# An antibody Fv against a FeoA-like protein

## The starting interface

The starting design is an antibody Fv that holds the N-terminal segment of its target between VH and VL. That target is a ferrous iron transporter FeoA-like domain-containing protein from Thermofilaceae.

Target: MALSNRIPLLFAKPGSRVKVISFEGGRGSMRRLFELGVVPGEELRVVFNNAGPIVVERSGTRIAIGRGLAARIIVEVIE

Starting design: VH: EVQLQQSGTVLARPGTSVKMSCKASGYNFTKYSIHWVKQRPGQGLEWIGSIFPKYGYLNYKQKFKGKAKLTAVTSASTAYMEVNSLTNEDSAVYYCTRDDSREGREYWGQGTLVTVSA VL: DIQMTQTTSSLSASLGDRVTIGCRASQDVGNELNWYQQKPDGAVRLLIYYIDNLASGVPSRFSGSGSGTHFSLTISNLEQEDIGTYFCHQSYSLLTTFGSGTKLEIK

All structures and binding outcomes here are computed estimates, and none has been measured. Numbering is sequential along each chain, and binder residues are marked VH or VL.

Target M1, A2 and L3 lie among CDR-H3, the VL loops and nearby framework residues. In CDR-H2, VH F52, Y55 and Y57 cover a largely nonpolar patch around target I7, while VL E32 forms a salt bridge with target R6. Each round modifies the template, meaning the best design so far.

## CDR-H1 and CDR-H3

Problem 1. What does VH Y32W + T97I do to predicted binding?

Solution. It makes little difference, and the template stays. The larger side chains turn glancing contacts into packing, VH W32 on target N5 and VH I97 on target L3. Other contacts both form and break, so gains and losses may cancel.

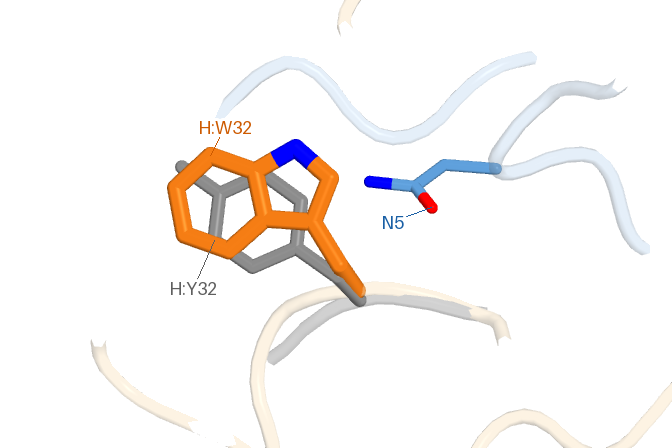
VH Y32W beside target N5, with the old side chain gray, the new one orange and target residues blue. Throughout, dashed lines are the polar contacts of just the one model drawn; the discussion ignores those that don't recur across predictions.

Problem 2. How does VH K31R + R102E fare?

Solution. It is a far poorer predicted binder and is dropped. In the template, VH K31 grazes target N5, and VH R102 hydrogen-bonds to the target I78 backbone near the like-charged target R17. Reversing that charge might look attractive, but the variant cannot be placed reliably, so contacts cannot explain the result.

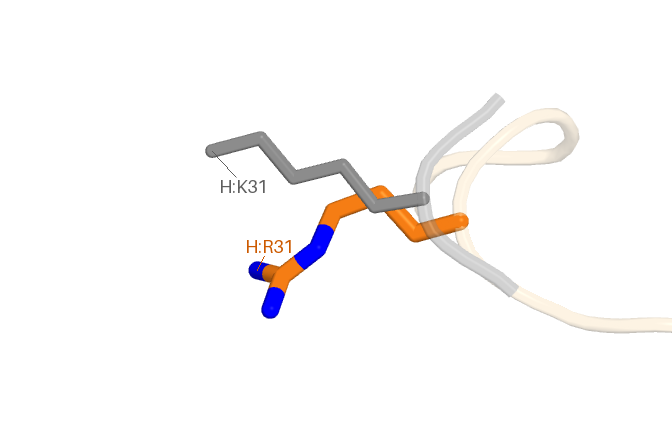
VH K31R, with no target residue near enough to draw.

## CDR-L1 and CDR-L3

Problem 3. What follows from VL G30R + Y92L?

Solution. The predicted effect is positive, and this becomes the template. VL R30 reaches the target I21 backbone with a hydrogen bond, where glycine had no stable contact. VL L92 loses the tyrosine's packing on target S22 but keeps the backbone hydrogen bond to it. The added bond is a plausible cause, though neither substitution is tested alone.

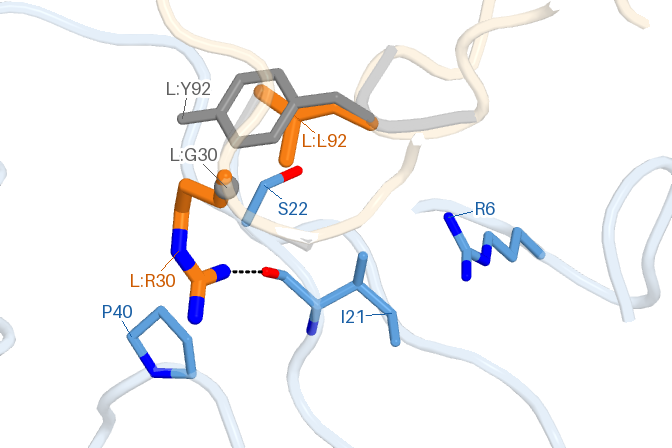
VL G30R + Y92L with target R6, I21, S22 and P40.

## The VH loops and CDR-L1

Problem 4. In CDR-H2, what is the effect of VH F52Y + Y55N?

Solution. The pair is expected to hurt greatly and is discarded. VH Y52 preserves packing on target N5, I7 and V77. VH N55 still touches target K13 and bonds to the target F11 backbone, but gives up target I7, A12 and V77 and a hydrogen bond to target S16. A short polar side chain probably covers this patch poorly.

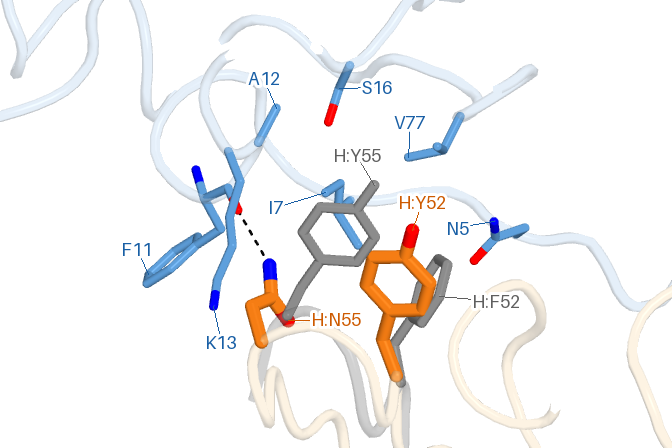
VH F52Y + Y55N among target N5, I7, F11, K13 and V77.

Problem 5. How does VH S33D + G104L, in CDR-H1 and CDR-H3, compare with the template?

Solution. It is a much poorer predicted binder, so the template stands. VH S33 has a backbone hydrogen bond to target N5, and VH G104 lies at the edge of target M1. Added charge or bulk may fit badly, but the variant has no trustworthy pose to show why.

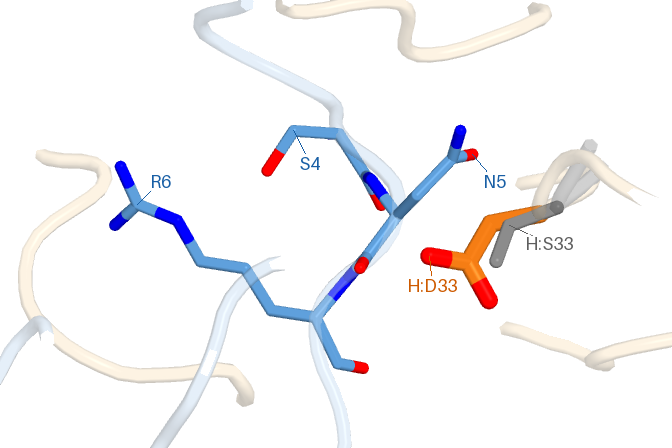
VH S33D laid onto the template's pose, near target S4, N5 and R6.

Problem 6. What happens with VH Y32H + VL R30F?

Solution. Predicted binding is about level, and neither is kept. VH H32 loses a faint contact with target N5, and VL F30 loses the bond to target I21. That bond therefore seems dispensable, which weakens the explanation offered in round 3.

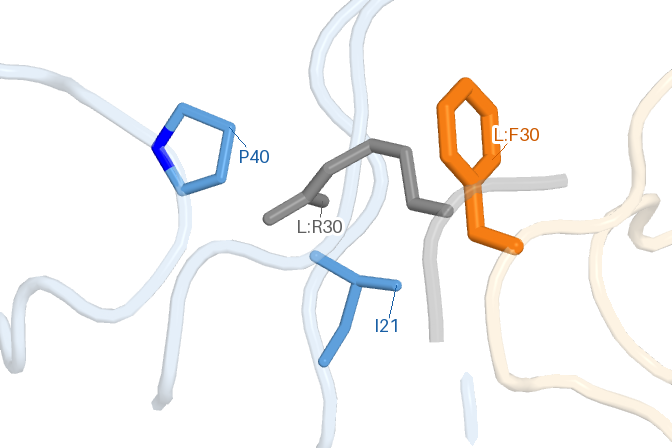
VL R30F near target I21 and P40.

Problem 7. What does VH K54G + Y55M do in CDR-H2?

Solution. It is expected to help, and both enter the template. VH G54 loses the lysine's backbone hydrogen bond to target K13. VH M55 gives up the bond to target S16 but, unlike asparagine, retains packing on target I7, A12, K13 and V77. This suggests that nonpolar coverage matters more here than those bonds. New packing elsewhere on target M1 and L3 may also contribute.

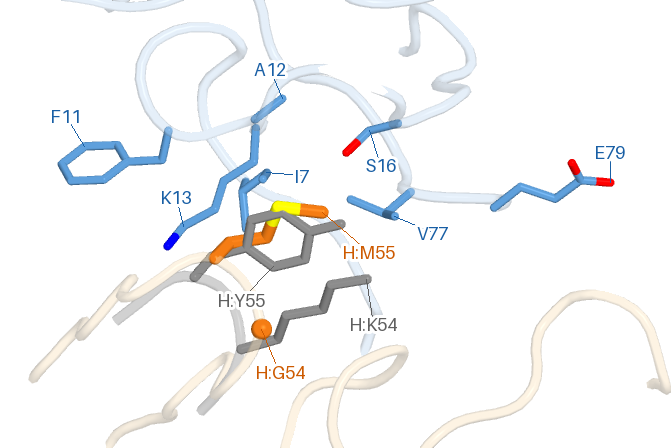
VH K54G + Y55M with target I7, A12, K13, S16, V77 and E79.

## Around the target's N-terminal segment

Problem 8. How does VH Y32S + VL Y49M perform?

Solution. The predicted effect is neutral, leaving the template unchanged. VH S32 gains a hydrogen bond to target N5 as VH K31 loses one. In the framework, VL M49 only brushes target M1, where tyrosine packed against it, apparently at little cost.

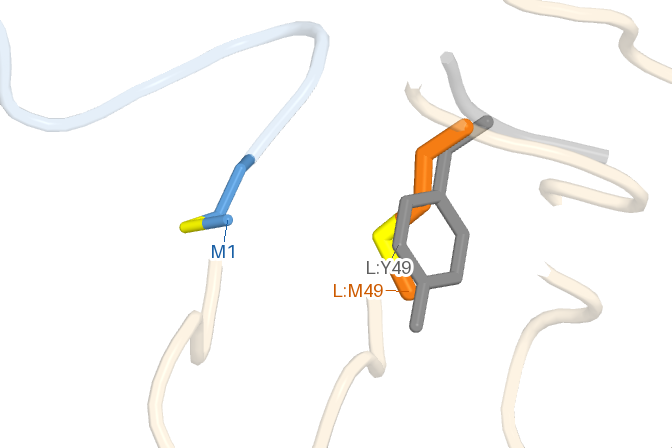
VL Y49M beside target M1.

Problem 9. What is expected of VH F52N + Y57A in CDR-H2?

Solution. The predicted effect is strongly negative, and the pair is dropped. VH N52 hydrogen-bonds to target N5 but no longer packs against target I7 or V77. VH A57 still meets target I7 and F11 but loses target P8. Removing both rings probably leaves too much nonpolar surface uncovered.

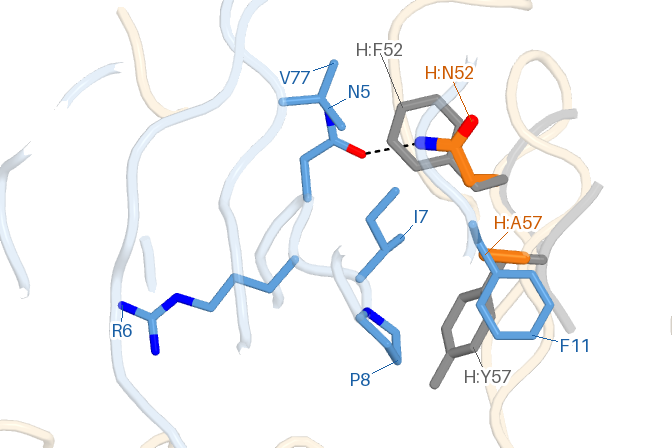
VH F52N + Y57A with target N5, I7, P8, F11 and V77.

Problem 10. Does VH Y57H + D99V shift predicted binding?

Solution. It gives a poorer predicted binder and is not kept. VH H57 still packs on target I7, P8 and F11, and VH V99, in CDR-H3, on target M1, L3 and S4. Target L3 loses packing from VH W108 but gains a hydrogen bond from VL Y36. These contacts do not clearly explain the decline.

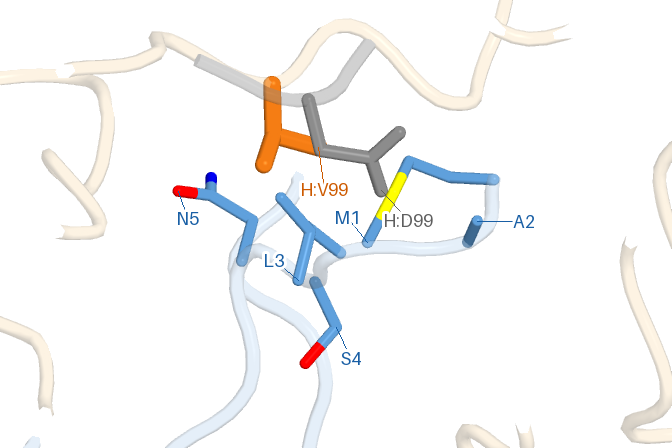
VH D99V beside target M1 through N5.

Problem 11. What comes of VH R102I + VL Y49A?

Solution. It is expected to hurt badly, and the template holds. VH I102 loses the bond to the target I78 backbone, and VL A49 scarcely reaches target M1. Similar loss of packing is tolerated in round 8, so suspicion falls on VH R102I, although alanine could also leave a gap that methionine fills.

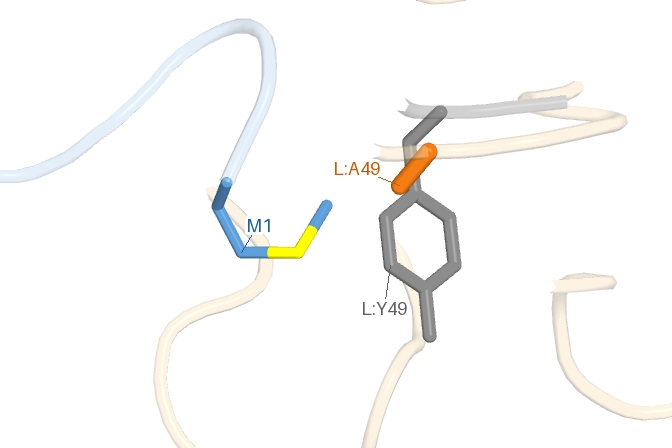
VL Y49A beside target M1.

Problem 12. How does VL Y50S + S91T, in CDR-L2 and CDR-L3, fare?

Solution. Predicted binding hardly moves, and the template stays. VL S50 loses the tyrosine's packing on target M1 and its hydrogen bonds to target M1 and R6. VL T91 keeps the serine's contacts with target A2 and R6 and adds a bond to the target M1 backbone, perhaps compensating.

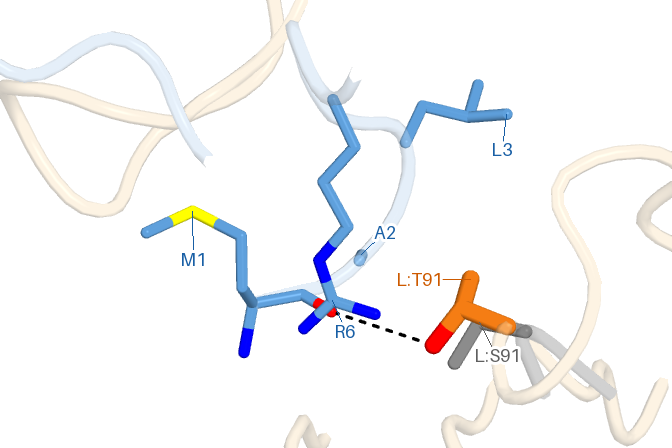
VL S91T with target M1, A2, L3 and R6.

Problem 13. What is the effect of VH S33G + R102Y?

Solution. The predicted effect is negative, so neither is retained. VH G33 keeps the backbone bond to target N5, which needs no side chain. VH Y102 packs against target I78 instead of hydrogen-bonding to it. All three replacements of VH R102 accompany a decline, suggesting a preference for arginine, though none isolates it.

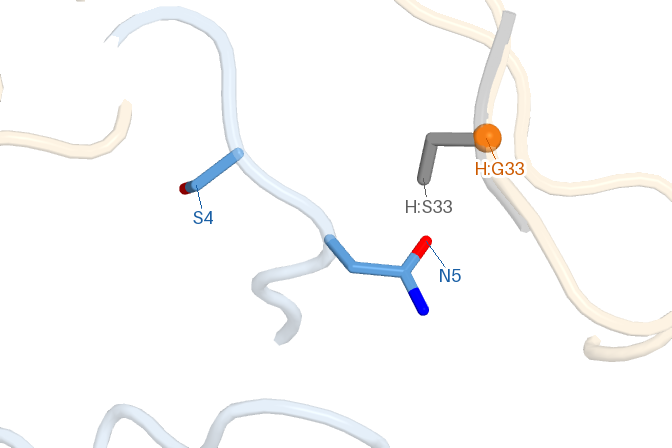
VH S33G beside target S4 and N5.

## CDR-H2 with CDR-H3 and CDR-L1

Problem 14. What follows from VH G56D + G104H?

Solution. This is a better predicted binder and becomes the template. Where glycine only skimmed target F11, VH D56 forms a salt bridge with target K13. VH H104, like the glycine it replaces, hardly meets target M1. The new charge pair is the likelier contributor, but the substitutions are not separated.

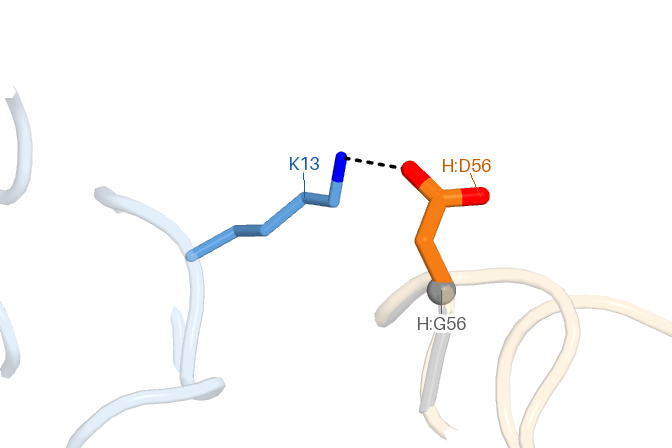
VH G56D beside target K13.

Problem 15. How does VH M55Y + VL E32Y compare?

Solution. It is expected to hurt and is set aside. VH Y55 keeps the methionine's packing and regains the bond to target S16, but VH D56 loses its salt bridge. VL Y32 trades the salt bridge with target R6 for packing on target R6 and I21. Losing both charge pairs probably outweighs the gains.

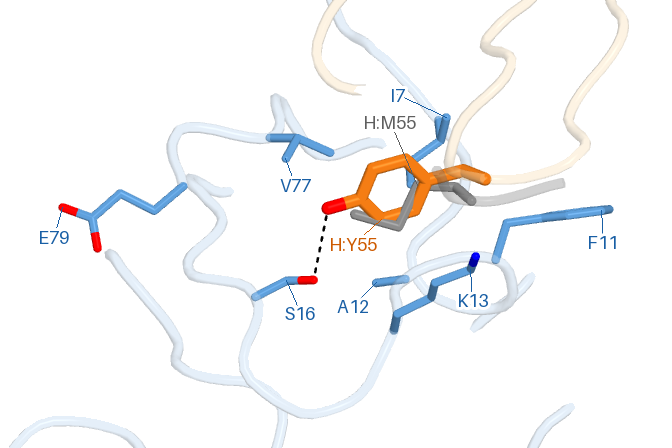
VH M55Y with target I7, A12, K13, S16 and V77.

Problem 16. What does VH Y57W + VL E32Y do?

Solution. The result is a poorer predicted binder, and the template remains. VH W57 covers target I7, P8 and F11 as tyrosine does. VL Y32 again replaces the salt bridge with packing, now also bonding to the target I21 backbone. Its presence in both declines points to the lost charge pair, without proving it.

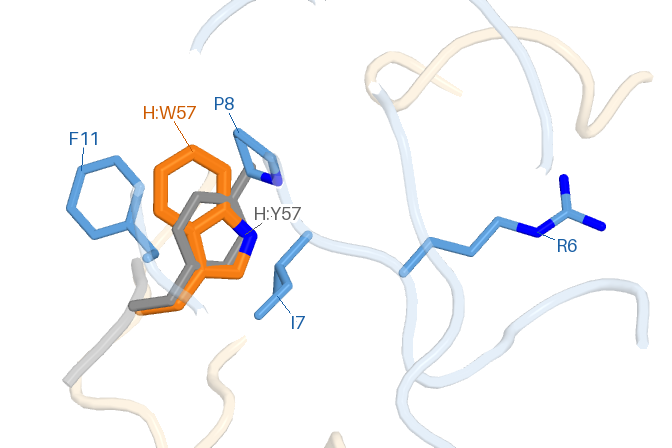
VH Y57W with target R6, I7, P8 and F11.

## The whole interface

The best design comes from round 14 and is a far better predicted binder than the start, with a confidently modelled interface. It carries VH K54G + Y55M + G56D + G104H and VL G30R + Y92L.

Final design: VH: EVQLQQSGTVLARPGTSVKMSCKASGYNFTKYSIHWVKQRPGQGLEWIGSIFPGMDYLNYKQKFKGKAKLTAVTSASTAYMEVNSLTNEDSAVYYCTRDDSREHREYWGQGTLVTVSA VL: DIQMTQTTSSLSASLGDRVTIGCRASQDVRNELNWYQQKPDGAVRLLIYYIDNLASGVPSRFSGSGSGTHFSLTISNLEQEDIGTYFCHQSLSLLTTFGSGTKLEIK

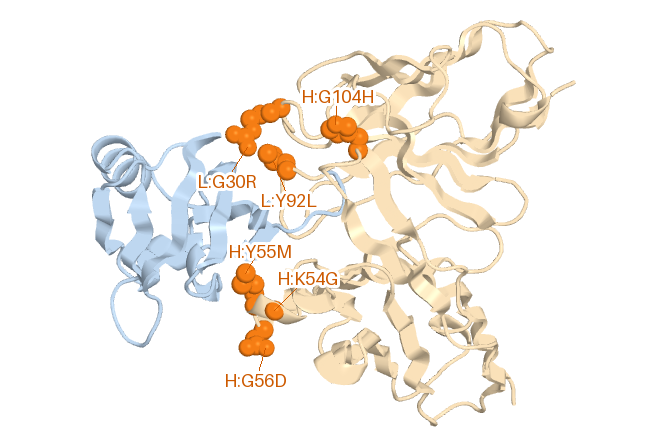
The final complex, with the target pale blue, the binder pale orange and side chains that differ from the start as orange spheres.

The predictions favor nonpolar coverage of the patch around target I7, F11 and V77, supplied by VH F52, M55 and Y57. They also favor acidic partners for the flanking basic residues: VH D56 for target K13 and VL E32 for target R6. Target M1 through S4 remain held by packing and by hydrogen bonds to their backbone, involving VH H35, D99, E106 and W108 and VL N34, Y36, H89 and S91.

Since substitutions come in pairs, preferences at single positions are inferences. VH position 32 and VL position 30 appear tolerant. VH S33 and R102 seem worth keeping, although the arginine shows no steady target contact in the final model. The predictions argue against small or polar replacements at VH 52, 55 and 57, and against exchanging the salt bridge at VL 32 for aromatic packing.